The target is a chorismate mutase domain-containing protein.

Target sequence: MPEPKDSIGRQQQIRQEDSAAIDQQIARLEEDIRRLKIDFDIYFNGGSKRAPHEARGRVEAQIKKLSDNRSLNYAQRYLLTSIISRYHSYRELWRRIMKERNEPFF

Starting nanobody, numbered sequentially rather than by an antibody scheme: ELQLVESGGGLVQAGGSLTVSCAASGFVFRFYNMGWSRQAPGKERELVAYIALEGSAKYEDTVKGRFTISRDNAKNTLYLQMNSLKPEDTAMYYCARYLGGPGRYAYWGQGTQVTVSG

Folding the sequences together gives this model.
């Protein structure tokens, strides 16, 4: 099958636009993780009545969406991997505290 | 088995100092907010001091500057250092483990008596 005959300049522009959107999504994920950690800290210190599980669910959905995206370049994949690793460290601590307190953690 | 065992109470002269302690067992101490409450005869139990799991503390207004709450997570022990004691500090002092913030459901110890004379 012959390859498509798209211009090199058009393909480079599309990749640059996709890459900028992916960079913004990664930056938003990192900000949302930072905010979620603050909200869990407030919850565990008795400053709020409910654990922020809705926000946690949204963060985990963002992680899945970015992890499944096949258009991430090497630098983006490397950065995302480090962000996810940091998130999982937070999540494991939250899970242990909630398990000890007999609170559900799904 | 969950236990909170208070100790260190006693008779002390007004102006004196005393440290009460609470030995905790049967749970992961460092994951809980803790506190001290007191009850004088014929009065309602009142929160004296509260310490969050990360170490921040809050105090009832009449004890601020005189009392210090602290915790040693390695020894599973809660402390209340009481300075400049007054006769109105006379009470049974109770260690509390909270599920959430102060004023929420708590597990209590059996208490230790502090009596301030003079």
């Amino acid at each position: 099958m012959p390859e498509p005959k798209d211009s090199i300049g058009r393909q480079q522009q599309i990749r640059q636009e996709d890459s900028a959107a992916i960079d913004q999504q990664i930056a938003r994920l990192e900000e949302d993780i930072r905010r979620l950690k603050i909200d869990f800290d407030i919850y565990f210190n008795g400053g709020s009545k409910r654990a922020p599980h809705e926000a946690r669910g949204r963060v985990e959905a963002q992680i899945k969406k970015l992890s499944d995206n096949r258009s991430l370049n090497y630098a983006q994949r490397y950065l995302l991997t480090s962000i996810i690793s940091r998130y999982h460290s937070y999540r494991e601590l939250w899970r242990r505290i909630m398990k000890e307190r007999n609170e559900p953690f799904f | 088995e969950l236990q909170l065992v208070e100790s260190g109470g006693g008779l002390v002269q007004a102006g004196g100092s005393l440290t009460v302690s609470c030995a905790a067992s049967g749970f992961v101490f460092r994951f809980y907010n803790m506190g001290w409450s007191r009850q004088a005869p014929g009065k309602e139990r009142e929160l004296v001091a509260y310490i969050a799991l990360e170490g921040s503390a809050k105090y009832e207004d009449t004890v601020k500057g005189r009392f210090t709450i602290s915790r040693d997570n390695a020894k599973n022990t809660l402390y209340l250092q009481m300075n400049s004691l007054k006769p109105e500090d006379t009470a049974m002092y109770y260690c509390a483990r909270y599920l959430g913030g102060p004023g929420r459901y708590a597990y209590w110890g059996q208490g230790t008596q502090v009596t301030v004379s003079g």

All structures and outcomes here are computed predictions, and none has been tested experimentally.

## Trial 1: position 99

L to Y at position 99, in the binder's CDR3, is predicted to be harmful. L99 hydrogen-bonds to target R101 through its backbone. Tyrosine could in principle do the same, yet the variant has no reliable placement on the target, so the bulkier ring may disturb the loop.

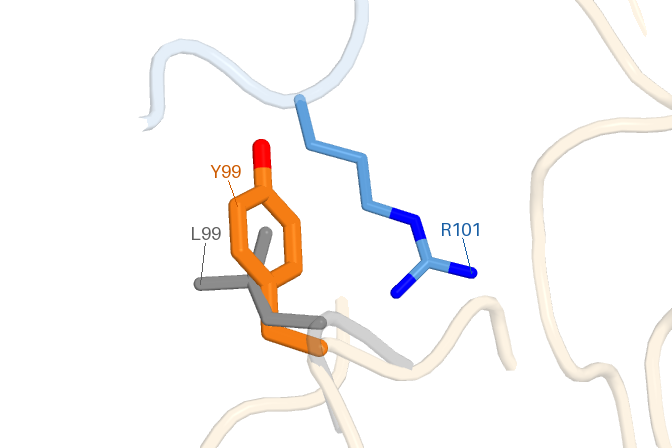
L to Y at position 99, overlaid on the baseline pose, with the old side chain gray, the new one orange and target R101 blue. These views use one predicted model apiece and draw its polar contacts as dashes; only those that persist from model to model count as bonds in the text.

## Trial 2: position 31

F to M at position 31, in CDR1, underperforms in silico. F31 lies against R96, I97 and E100 on a target helix, and its backbone hydrogen-bonds to target R101. With methionine the binding mode becomes uncertain, suggesting that a flexible chain cannot replace the ring's broad face.

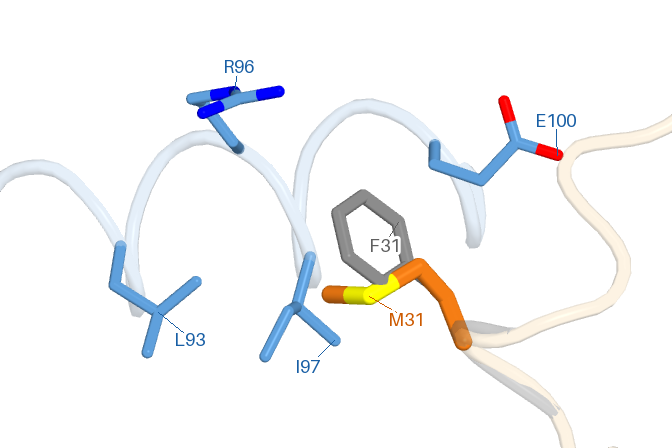
F to M at position 31, overlaid on the baseline pose beside target L93, R96, I97 and E100.

## Trial 3: position 27

F to T at position 27, also in CDR1, is expected to hurt. F27 only grazes target E100, which hardly explains why the variant fails to dock convincingly. The ring may instead support the shape of its own loop.

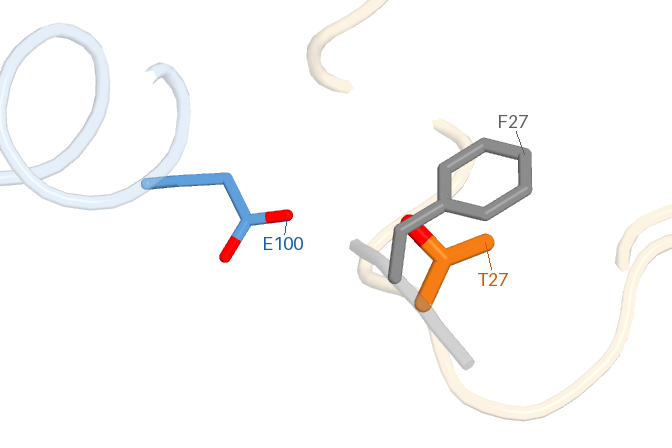
F to T at position 27, superimposed on the baseline pose near target E100.

## Trial 4: position 100

With G to T at position 100, in CDR3, predicted binding is reduced. Binder G100 just brushes target G46, and the threonine variant finds no well-defined position. The loop may need glycine's small size or backbone freedom.

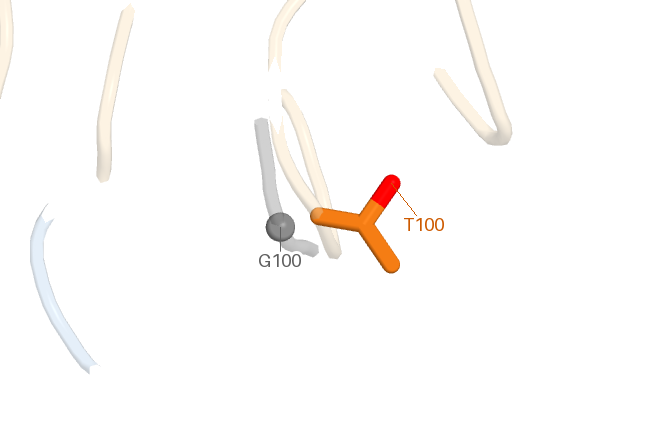
G to T at position 100 on the baseline pose, with no target residue near enough to draw.

## Trial 5: position 28

V to T at position 28, in CDR1, is predicted to be harmful. V28 rests against target E100 and hydrogen-bonds to it through the backbone. Threonine has nearly the same shape but trades a methyl for a hydroxyl, and the complex becomes uncertain, which points to a preference for a nonpolar side chain.

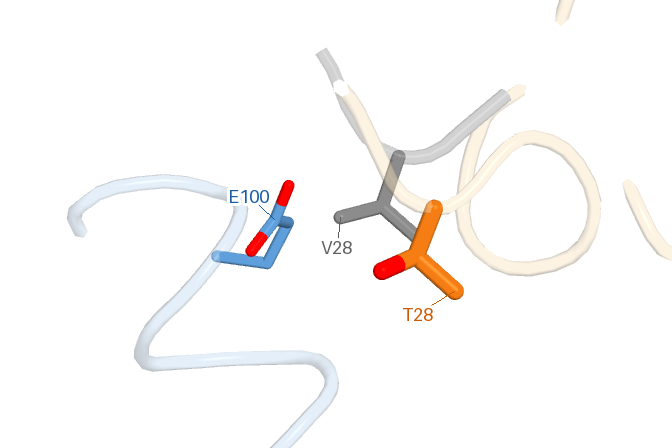
V to T at position 28, with target E100.

## Trial 6: position 100

G to V at position 100 underperforms in silico. Glycine's glancing contact with target G46 again gives way to an unreliable placement. Polar threonine and nonpolar valine both fare poorly, so the likely problem is their shared branching next to the backbone, or simply their bulk.

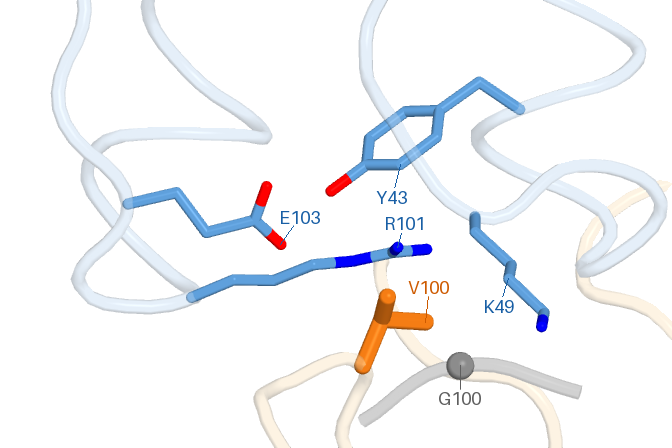
G to V at position 100, overlaid on the baseline pose among target Y43, K49, R101 and E103.

## Trial 7: position 52

A to L at position 52, in CDR2, leaves predicted binding essentially unchanged. Leucine sits against target N45, as alanine does. Elsewhere, binder L99 gains packing against target R101, while binder N33 and L53 lose theirs against N45, and these shifts may cancel. The starting design remains the baseline.

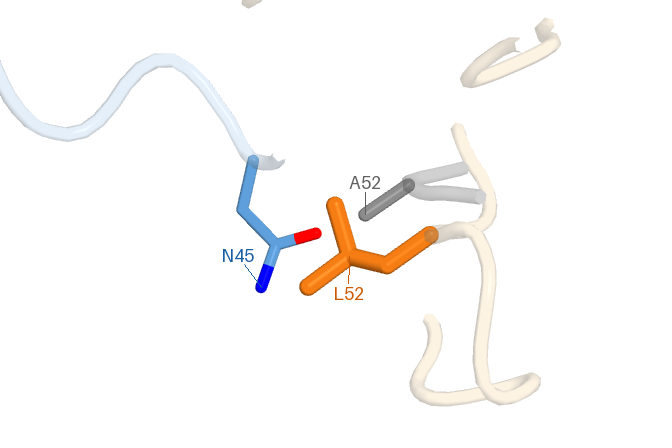
A to L at position 52, with target N45.

## Trial 8: position 53

With L to M at position 53, in CDR2, predicted binding is greatly improved. Leucine contacts target F44 and N45, whereas methionine contacts F44 and reaches target I97. Its longer, unbranched chain plausibly fits this hydrophobic surface better. The neighbouring binder residue E54 also gains a backbone hydrogen bond to N45. This variant becomes the baseline.

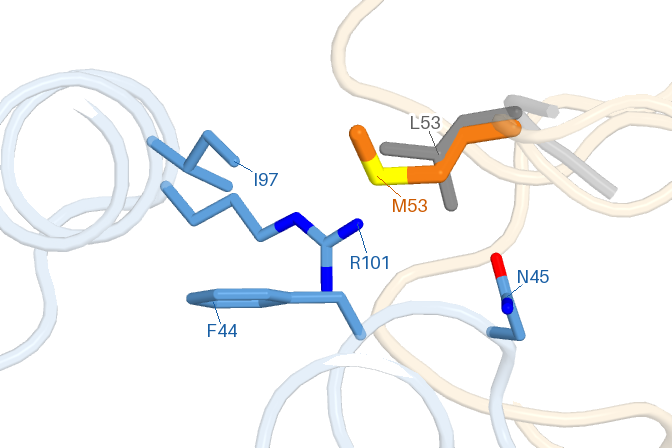
L to M at position 53, with target F44, N45, I97 and R101.

## Trial 9: position 31

F to S at position 31 is expected to hurt badly. In the new baseline, F31 covers target L93 as well as R96, I97 and E100, and keeps its backbone bond to R101. Small, polar serine probably leaves that surface uncovered, and no dependable complex emerges.

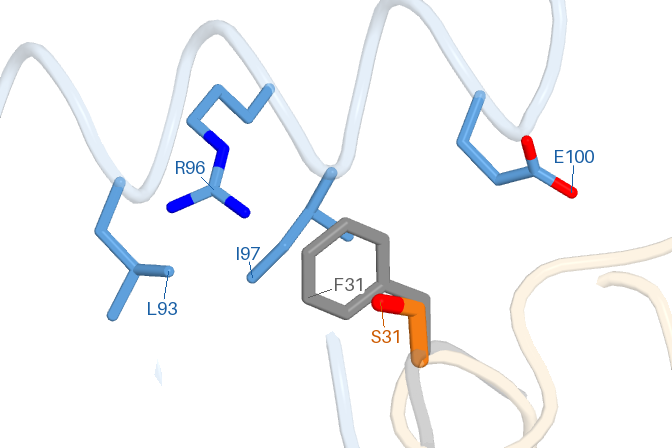
F to S at position 31, superimposed on the baseline pose with target L93, R96, I97 and E100.

## Trial 10: position 102

P to Q at position 102, in CDR3, sharply reduces predicted binding. P102 has no persistent contact with the target, so contacts do not explain why the variant's placement is uncertain. Proline restricts the backbone and may hold CDR3 in a useful conformation.

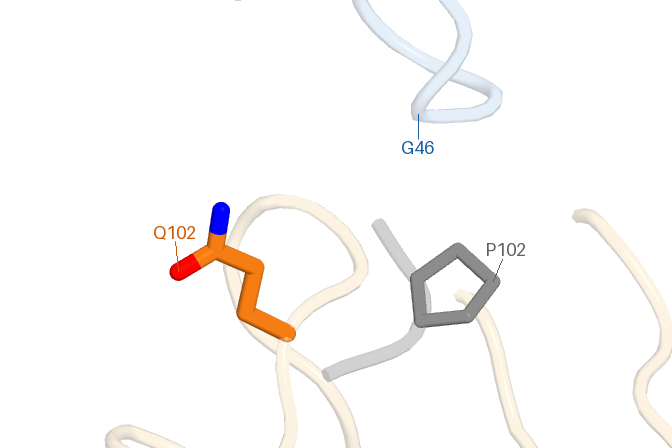
P to Q at position 102, overlaid on the baseline pose near target G46.

## Trial 11: position 32

Y to W at position 32, in CDR1, is predicted to be helpful. Y32 lies against target E100 and R101 and hydrogen-bonds to both the side chain and the backbone of E100. Tryptophan gives up the bond to the backbone but keeps the rest. Its larger ring may more than compensate by covering the aliphatic stretches of these charged side chains. W32 joins M53 in the baseline.

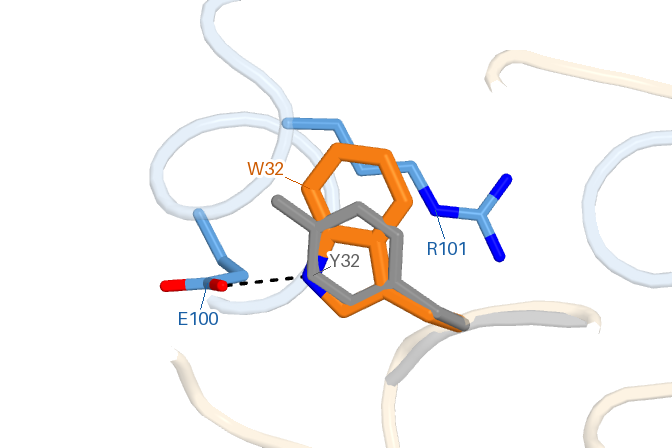
Y to W at position 32, with target E100 and R101.

## Trial 12: position 32

W to Q at position 32 underperforms by a wide margin in silico. Glutamine could donate a hydrogen bond to target E100 as tryptophan does, but it has no ring to lay across E100 and R101, and the variant does not dock reliably. The aromatic surface common to tyrosine and tryptophan appears to matter.

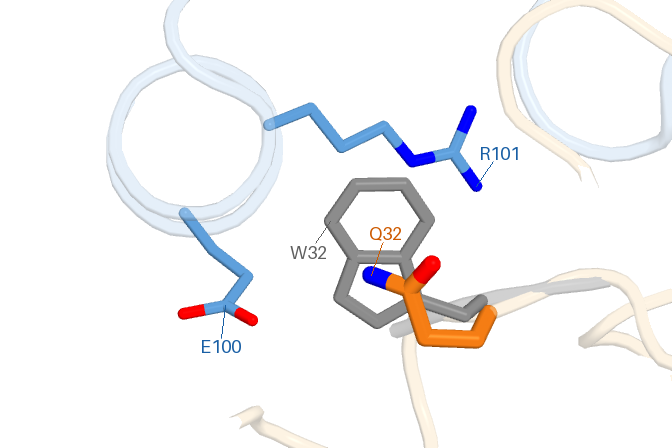
W to Q at position 32, placed on the baseline pose beside target E100 and R101.

## Trial 13: position 53

M to Y at position 53 is predicted to be very harmful. Methionine nestles against target F44 and I97, while tyrosine only skims target N45, G46 and G47. The binder shifts, and its E54 loses the backbone bond to N45. Taken with leucine, this suggests a site that suits a slender, flexible chain better than a branched one or a rigid ring.

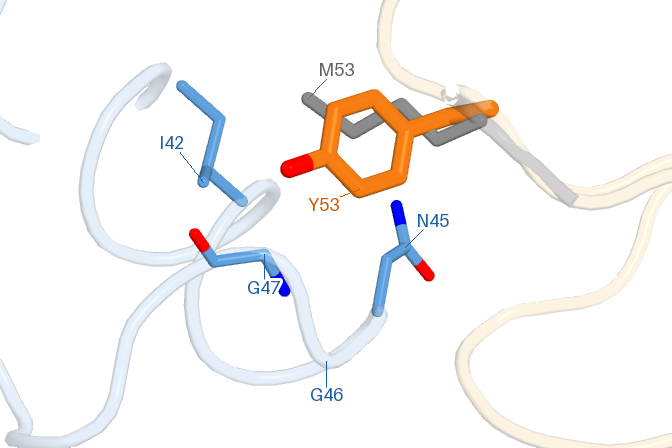
M to Y at position 53, with the old binder overlaid on the new pose near target I42, N45, G46 and G47.

## Trial 14: position 31

F to S at position 31, now alongside W32, again greatly reduces predicted binding. Without the ring against target L93, R96, I97 and E100, the binder has no clear binding mode. The larger aromatic next door apparently cannot make up for it.

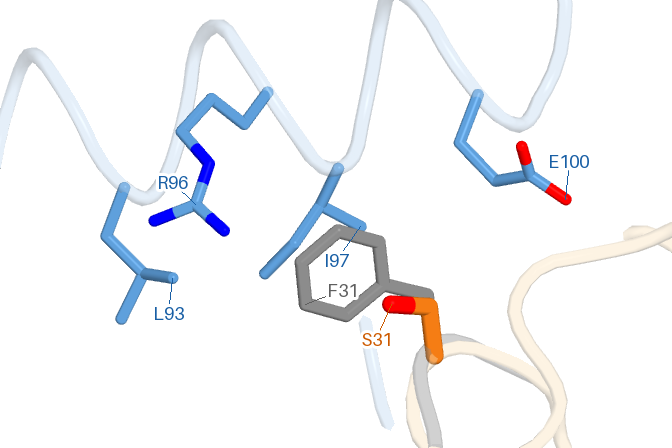
F to S at position 31, laid over the baseline pose with target L93, R96, I97 and E100.

## Trial 15: position 54

E to G at position 54, in CDR2, outperforms the baseline in silico. E54 leans on target N45 and bonds to it through the backbone, and glycine keeps only the hydrogen bond. The side chain therefore seems dispensable. Removing it may relax the turn beside binder M53 or avoid the cost of partly burying a charge. G54 is carried forward.

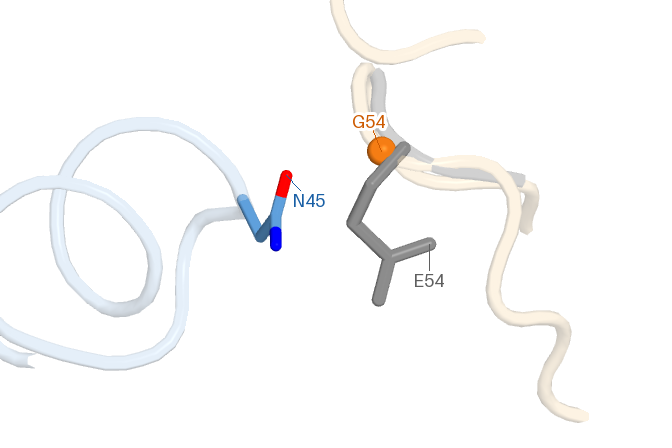
E to G at position 54, with target N45.

## Trial 16: position 31

F to D at position 31 is expected to hurt severely. F31 still spans target L93, R96, I97 and E100, and the aspartate variant cannot be placed with any certainty. Although target R96 offers a potential salt bridge, a short carboxylate probably suits the hydrophobic L93 and I97 poorly and may be repelled by E100. As with methionine and serine, losing the ring is the simplest explanation.

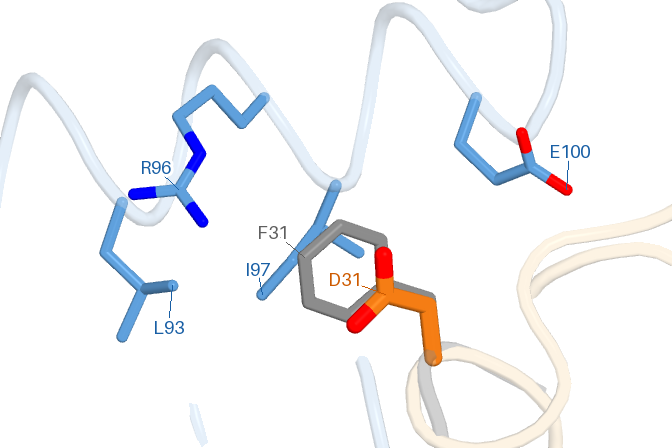
F to D at position 31, overlaid on the baseline pose with target L93, R96, I97 and E100.

## What the target wants

The best design of the series combines L to M at position 53, Y to W at position 32 and E to G at position 54. Its interface is confidently modelled, and its predicted binding is greatly improved over the start.

Final sequence: ELQLVESGGGLVQAGGSLTVSCAASGFVFRFWNMGWSRQAPGKERELVAYIAMGGSAKYEDTVKGRFTISRDNAKNTLYLQMNSLKPEDTAMYYCARYLGGPGRYAYWGQGTQVTVSG

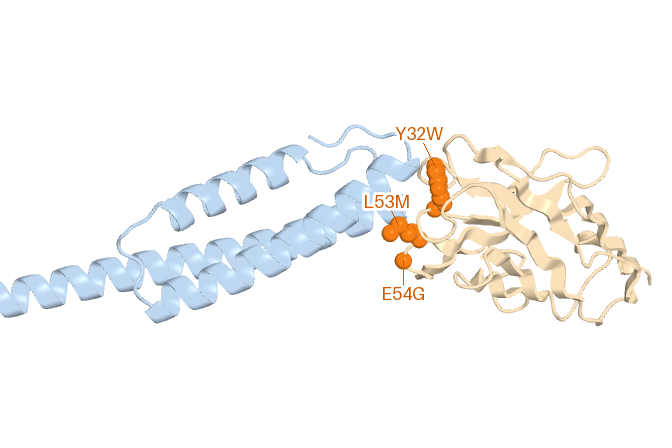
The whole final complex, with the target pale blue, the binder pale orange and the side chains that differ from the start as orange spheres.

The predictions favor a binder whose CDR1 covers the target helix from L93 to R101. That calls for phenylalanine at position 31, a large aromatic hydrogen-bond donor at 32, with tryptophan ahead of tyrosine, and nonpolar valine at 28 against target E100. Binder R30 sits near the like-charged target R96, but no trial tests whether that carries a cost.

Around target F44 and N45, the favored arrangement relies on hydrogen bonds involving backbone atoms: binder N33 bonds to the backbone of F44, binder Y50 to that of N45, and binder G54 uses its own backbone to engage N45. Position 53 does best with flexible, hydrophobic methionine, whose packing partner in the final complex is target I97. Position 54 prefers glycine to glutamate, and 52 accepts either alanine or leucine.

The predictions argue against removing the aromatic rings at binder positions 27, 31 and 32, making 28 polar, or putting tyrosine at 53 or 99. They also favor keeping G100 and P102 in CDR3, which make little or no contact with the target but may set the shape of the loop.